# Refining an antibody against a Fur family regulator

The target is a Fur family transcriptional regulator from an uncultured Blautia species, possibly just one domain of it. The site comprises a loop near its N-terminus and an adjoining helical surface with both charged and hydrophobic side chains. All structures and binding effects described here are computational predictions, not measurements.

Target: MATLKYSRQRERIREYVRSCKEHPTADNVYGVMKEEFPNISLGTVYRNLSLLVELGEITKISIDNGPDRFDCNTKPHSHFICIHCHCIQDIEIPEIDCVVEKASEDINGKISAHRTTLYGICKQCLEEEKKKKLLDNFYQVC

Starting antibody Fv: VH: EVQLQQSGAELVKAGASVKLSCPASGLFPYILFIHWVKQRPEQGLEWIGRIIFVNGSTKFDPKFQGKATITADTSSNTAYLQLSSLTSEDTAVYYCAREEEFSLAYWGQGTTLTVSS VL: DIQMTQSSSSFSVSLGDRVTITCKATEDVYDVLAWYQQKPGSAPRLLISGASKLQTGVPSRFSGSGSGKDYTLSITSLQTEDVATYYCQQGLKDPATFGGGTKLEIK

Numbering runs sequentially along each chain. Antibody residues are marked VH or VL, and unmarked residues belong to the target. Each round is compared with the current lead, initially the starting antibody.

## CDR-H1 and the N-terminal loop

Round 1 tries VH Phe28→Thr + VH Ser57→Tyr. The phenylalanine rests against Ala2, while the serine contacts and hydrogen-bonds to Glu54. The result is a large predicted loss. No reliable pose emerges, so neither replacement can be blamed individually.

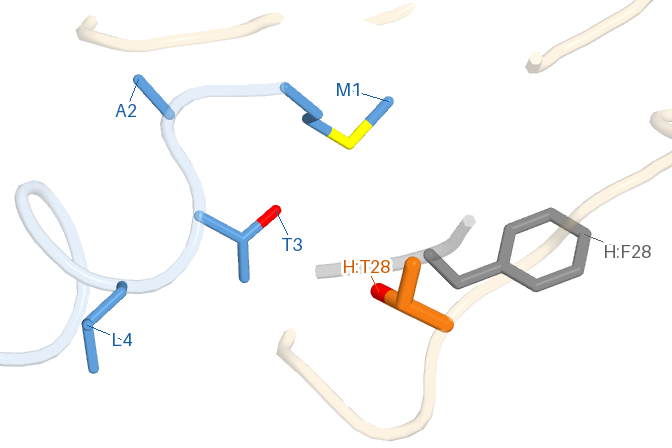
VH Phe28→Thr beside target residues Met1 to Leu4, with the old side chain gray, the new one orange and the target blue. Each close-up shows one of several predicted models, with close polar atoms joined by dashes; the description keeps to bonds found in a majority of the models.

Round 2 combines VH Tyr30→Ile + VH Ser57→Gln + VL Gly91→Val. The original residues respectively lie against Leu4, hydrogen-bond to Glu54 and make a backbone hydrogen bond to Arg47. The modelled interaction gets much weaker, and its geometry is uncertain. Disturbing three separate contacts at once may be too much.

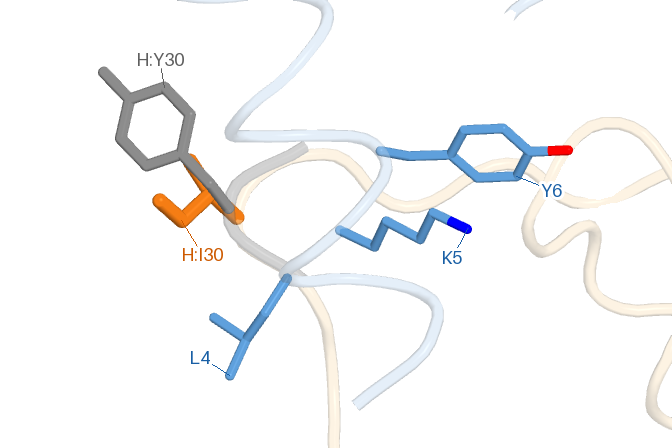
VH Tyr30→Ile near Leu4, Lys5 and Tyr6.

In round 3, VH Pro29→Ile + VH Ser57→Phe changes a proline that grazes Leu4 and Lys5, along with the serine bonded to Glu54. This is a far poorer predicted binder. Phenylalanine cannot supply the serine's hydrogen bond, but without a dependable pose the cause remains open.

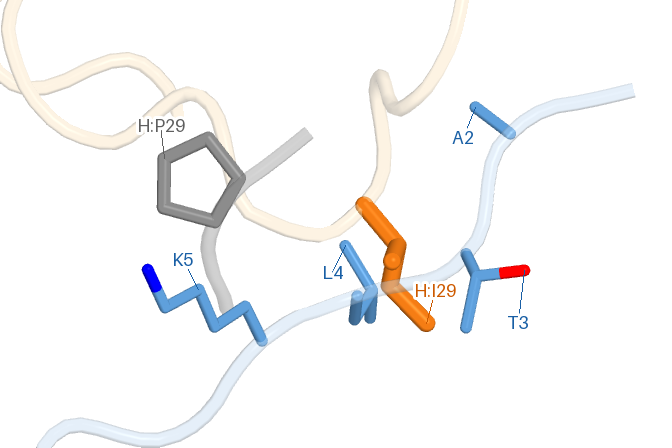
VH Pro29→Ile, overlaid on the earlier pose, beside Ala2 to Lys5.

Round 4 makes VH Tyr30→Arg + VL Leu92→Pro. The tyrosine sits against Leu4, and the leucine against Gly43 and Tyr46. A large predicted loss follows, with no clear placement on the target. Arginine may suit a hydrophobic neighbor poorly, and proline could distort CDR-L3.

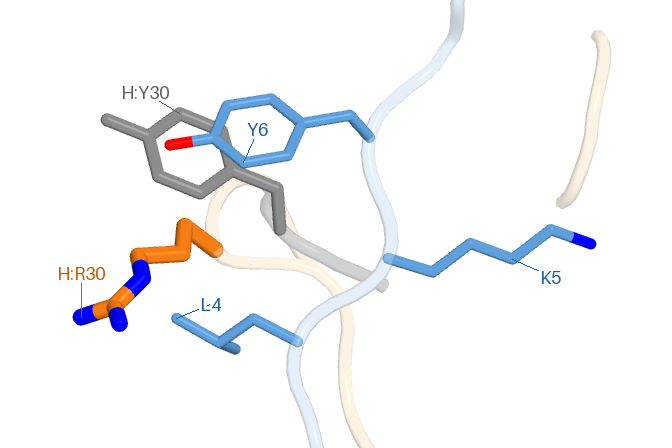
VH Tyr30→Arg, superimposed on the earlier pose, near Leu4, Lys5 and Tyr6.

## The helix face around Arg47

Round 5 introduces VH Phe102→His + VL Asp31→Thr. The CDR-H3 phenylalanine lies against Arg47 and Asn48, whereas the aspartate has no consistent target contact. The modelled interaction weakens sharply, leaving no trustworthy pose. A smaller, more polar ring may cover the arginine less well.

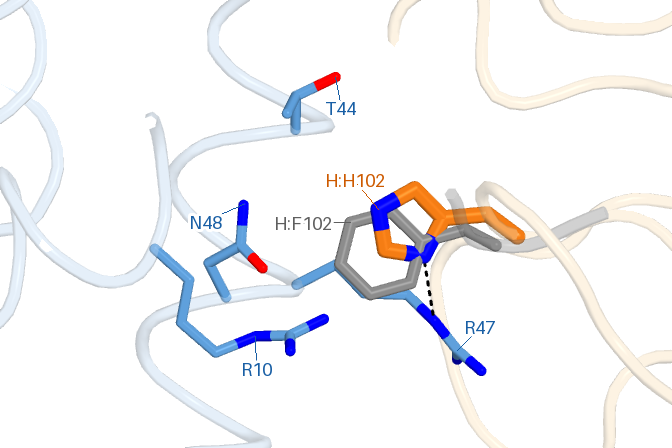
VH Phe102→His among Arg10, Thr44, Arg47 and Asn48.

Round 6 tests VH Phe33→Tyr + VL Val32→Ser, at residues touching Leu51 and Gly43 respectively. The variant is a poorer predicted binder, and its contacts are unresolved. Both replacements put hydroxyls into nonpolar contacts, where they may shed water without finding a hydrogen-bond partner.

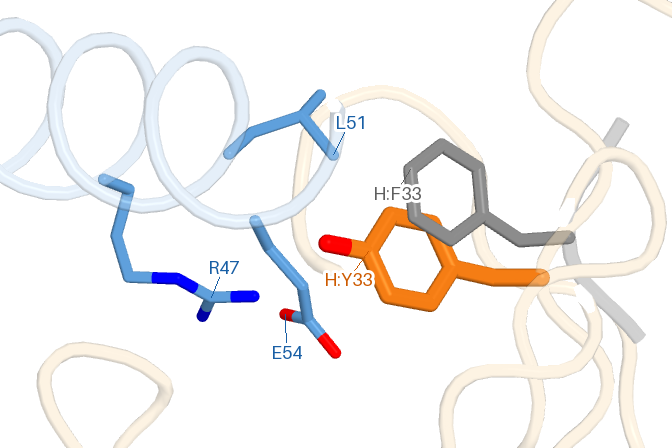
VH Phe33→Tyr near Arg47, Leu51 and Glu54.

Round 7 pairs VH Phe102→Tyr + VL Asp94→Gln. The ring covers Arg47 and Asn48, and the aspartate sits close to the similarly charged Glu54. The outcome is a predicted loss, again with an uncertain pose. Removing a repulsion ought to help, so the added hydroxyl is a suspect, though it is not tested alone.

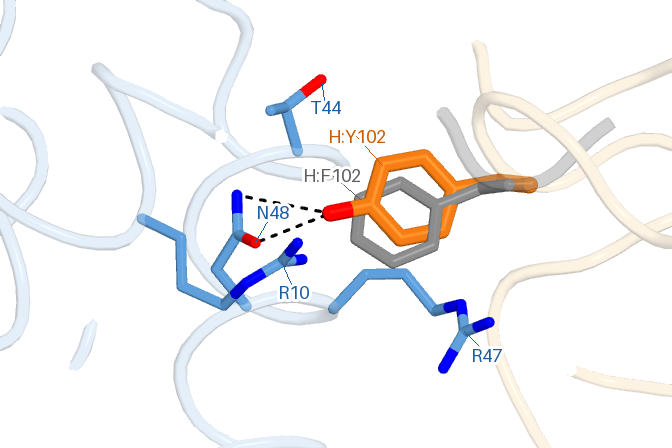
VH Phe102→Tyr with Arg10, Thr44, Arg47 and Asn48.

Round 8 brings VH Arg50→Tyr + VL Tyr30→Phe + VL Gly91→Thr. The arginine forms a salt bridge with Glu54, the tyrosine contacts Leu42, and the glycine's backbone bonds to Arg47. Predicted binding is essentially unchanged, so the current lead stays.

The antibody shifts position. VH Tyr50 finds no stable partner, VL Phe30 only brushes Ser41, Gly43 and Thr44, and VL Thr91 keeps the backbone bond. VH Asn55 and VH Ser57 lose their hydrogen bonds to Glu54. New salt bridges, from VH Lys59 to Glu54 and VH Glu99 to Arg10, may compensate.

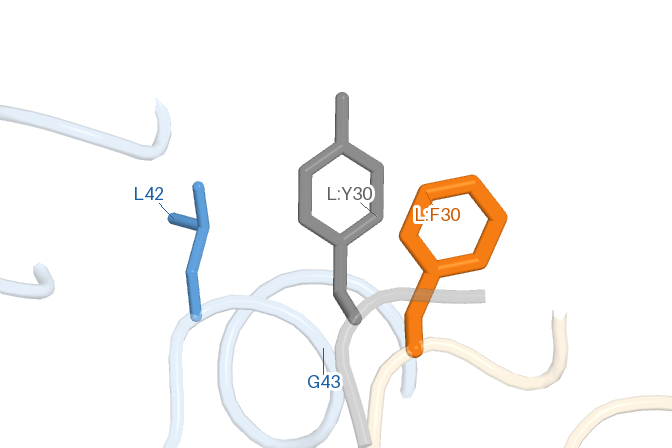
VL Tyr30→Phe beside Leu42 and Gly43.

Round 9 applies VH Phe28→Thr + VH Phe33→Ile + VL Gly91→Ser. The two rings contact Ala2 and Leu51 respectively, and the glycine provides the backbone bond to Arg47. This is a better predicted binder, and it becomes the current lead with all three replacements.

VH Thr28 lightly touches Thr3, Leu4 and Lys5, VH Ile33 grazes Leu51, and VL Ser91 retains the bond. These contacts do not explain the gain. Smaller side chains might let CDR-H1 settle, or serine might steady CDR-L3, since it is less flexible than glycine.

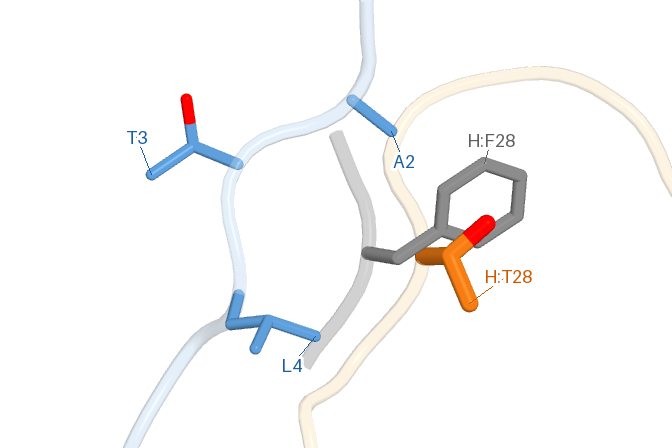
VH Phe28→Thr alongside Ala2, Thr3 and Leu4.

Round 10 makes VH Glu99→Ala + VH Phe102→Asp + VL Lys93→Arg. The glutamate skims Arg47, the ring lies against Arg47 and Asn48, and the lysine just reaches Tyr46. The modelled interaction gets weaker. VL Arg93 gains a hydrogen bond to Tyr46, but VH Ala99 has no lasting contact, and VH Asp102 keeps only Arg47. An opposite charge seems a poor substitute for the ring's broad surface.

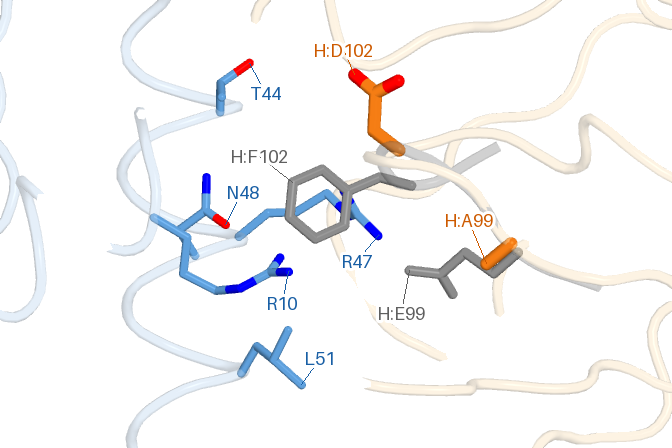
VH Phe102→Asp and VH Glu99→Ala near Arg10, Arg47, Asn48 and Leu51.

Round 11 tries VH Glu101→Asp + VH Phe102→Arg + VL Val32→Tyr. The glutamate has no regular partner, the phenylalanine covers Arg47 and Asn48, and the valine now contacts both Gly43 and Arg47. The predicted loss is large, and no convincing pose remains. The new arginine may repel Arg47, while tyrosine may crowd the helix.

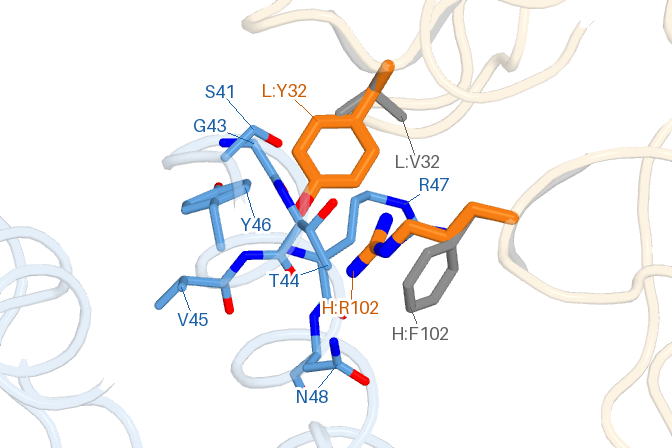
VH Phe102→Arg and VL Val32→Tyr, placed on the earlier pose, near Gly43, Thr44, Arg47 and Asn48.

## The Glu54 edge and the flanking loops

Round 12 combines VH Arg50→Asn + VL Tyr30→Phe + VL Leu92→Val. These positions supply the Glu54 salt bridge, the Leu42 contact and the packing against Gly43 and Tyr46. The design is a much poorer predicted binder, with no settled pose. Losing the bridge may hurt when nothing replaces it, unlike in round 8, and valine has less reach than leucine.

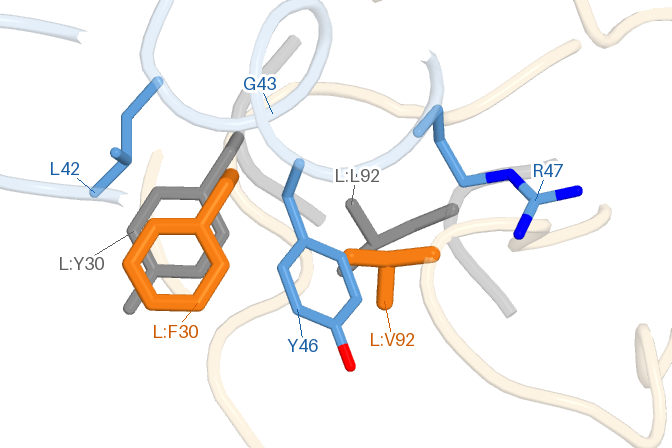
VL Tyr30→Phe and VL Leu92→Val by Leu42, Gly43, Tyr46 and Arg47.

Round 13 tests VH Thr28→Gln + VH Ile31→Arg + VH Arg50→Thr. The threonine brushes Thr3 to Lys5, the isoleucine rests on Leu55, and the arginine pairs with Glu54. The modelled interaction becomes far weaker, and the new contacts cannot be assigned. Putting charge against a leucine while removing a salt bridge is plausibly costly.

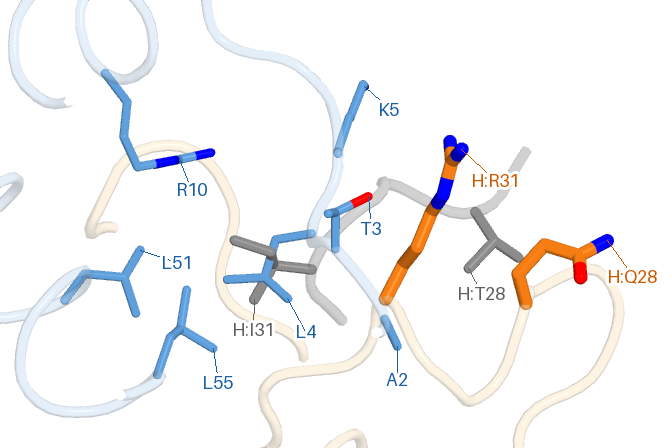
VH Ile31→Arg and VH Thr28→Gln near Leu4, Lys5, Arg10, Leu51 and Leu55.

In round 14, VH Thr28→Pro + VH Ser57→Asp alters the light contact with Thr3 to Lys5 and the hydrogen bond to Glu54. A large predicted loss results, without a reliable pose. Aspartate probably repels Glu54, and proline restricts the loop's backbone.

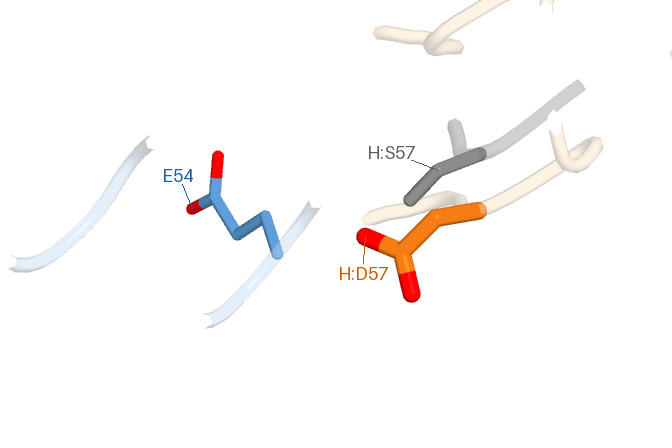
VH Ser57→Asp next to Glu54.

Round 15 makes VH Ser57→Tyr + VL Val32→Met. The serine hydrogen-bonds to Glu54, and the valine sits against Gly43 and Arg47. The modelled interaction gets stronger, and the current lead takes on both replacements.

VH Tyr57 lies against Glu54 without the hydrogen bond, and VL Met32 keeps the valine's partners. A broad ring and a flexible nonpolar chain may fit these surfaces more closely. That apparently outweighs lost contacts from VH Tyr30 to Leu4 and VH Ile52 to Glu54, as well as VH Arg50 approaching the like-charged Arg47. Both round 1 replacements are now in the lead, suggesting that their effects depend on the surrounding sequence.

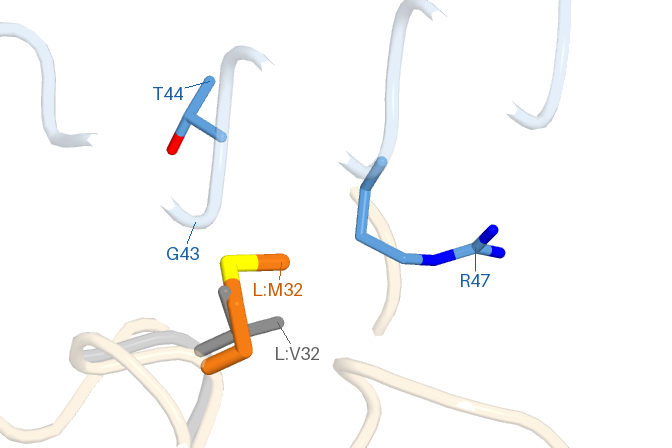
VL Val32→Met with Gly43, Thr44 and Arg47.

Round 16 tries VH Tyr57→Gly + VL Lys93→Ser, changing the ring against Glu54 and the lysine that grazes Tyr46. This gives a predicted loss. VH Gly57 hardly reaches Glu54, and VL Ser93 loses touch with the target. VH Ile52 regains Glu54, VL Met32 adds Thr44, and the arginine repulsion eases, but these apparently cannot make up for the missing side chains.

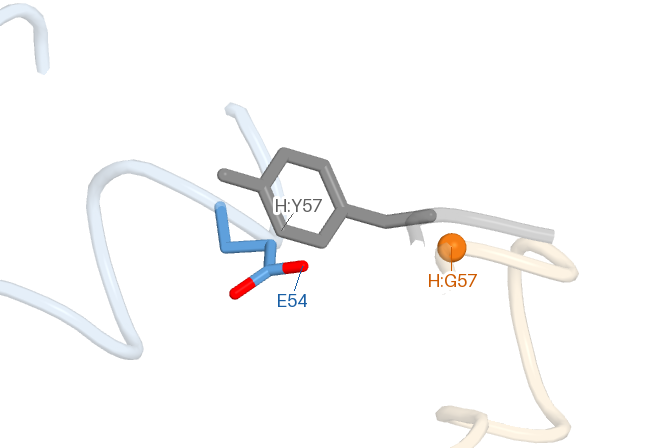
VH Tyr57→Gly beside Glu54.

Round 17 introduces VH Pro29→Ser + VH Ile31→Pro. In the current lead, the proline has no persistent contact, and the isoleucine only skims Arg10, Leu51 and Leu55. The result is a predicted gain, and both replacements are kept.

VH Pro31 nestles against Leu51 and Leu55, and VH Ser29 brushes Lys5. The backbones of VH Thr28 and VH Tyr30 now hydrogen-bond to the backbone of Lys5, and that of VH Tyr30 also bonds to Arg10. Moving the proline likely reshapes CDR-H1 to match the target's loop.

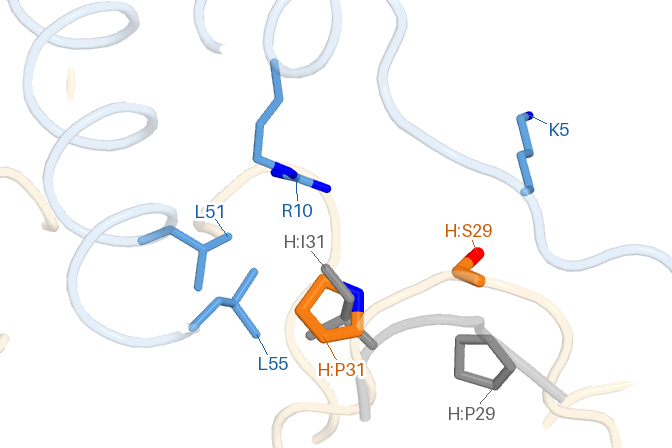
VH Ile31→Pro and VH Pro29→Ser near Lys5, Arg10, Leu51 and Leu55.

## What the target asks of a binder

The round 17 design is the best overall, a far better predicted binder than the starting antibody, with a confidently modelled interface.

Final antibody Fv: VH: EVQLQQSGAELVKAGASVKLSCPASGLTSYPLIIHWVKQRPEQGLEWIGRIIFVNGYTKFDPKFQGKATITADTSSNTAYLQLSSLTSEDTAVYYCAREEEFSLAYWGQGTTLTVSS VL: DIQMTQSSSSFSVSLGDRVTITCKATEDVYDMLAWYQQKPGSAPRLLISGASKLQTGVPSRFSGSGSGKDYTLSITSLQTEDVATYYCQQSLKDPATFGGGTKLEIK

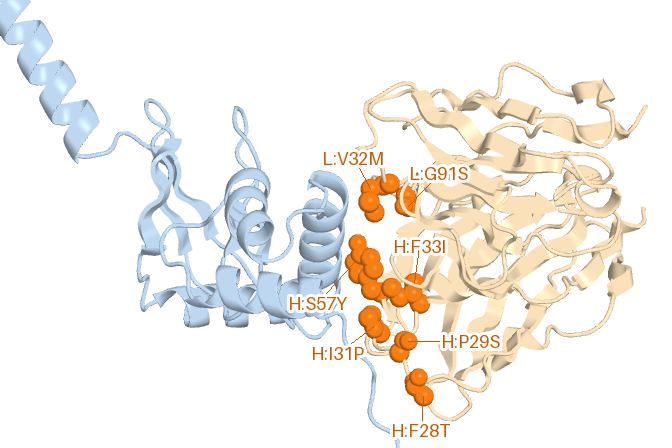
The final complex, with the target pale blue, the antibody pale orange and side chains that differ from the start as orange spheres.

The predictions favor a CDR-H1 whose backbone bonds to Lys5 and Arg10, with VH Tyr30 against Leu4 and Tyr6. They also favor compact nonpolar residues over Leu51 and Leu55, as VH Pro31 and VH Ile33 provide.

Around Arg47, the preferred arrangement is phenylalanine at VH 102, flexible methionine at VL 32 and a backbone hydrogen bond from VL Ser91, with VL Tyr30 covering nearby Leu42. Glu54 is served by a salt bridge from VH Arg50, a hydrogen bond from VH Asn55 to its backbone, and packing by VH Ile52 and VH Tyr57.

The predictions argue against replacing VH Phe102 or VH Tyr30, shortening VH Arg50, placing charge against the leucines, or adding acid beside Glu54. Because replacements always come in groups, these preferences are inferences rather than isolated effects.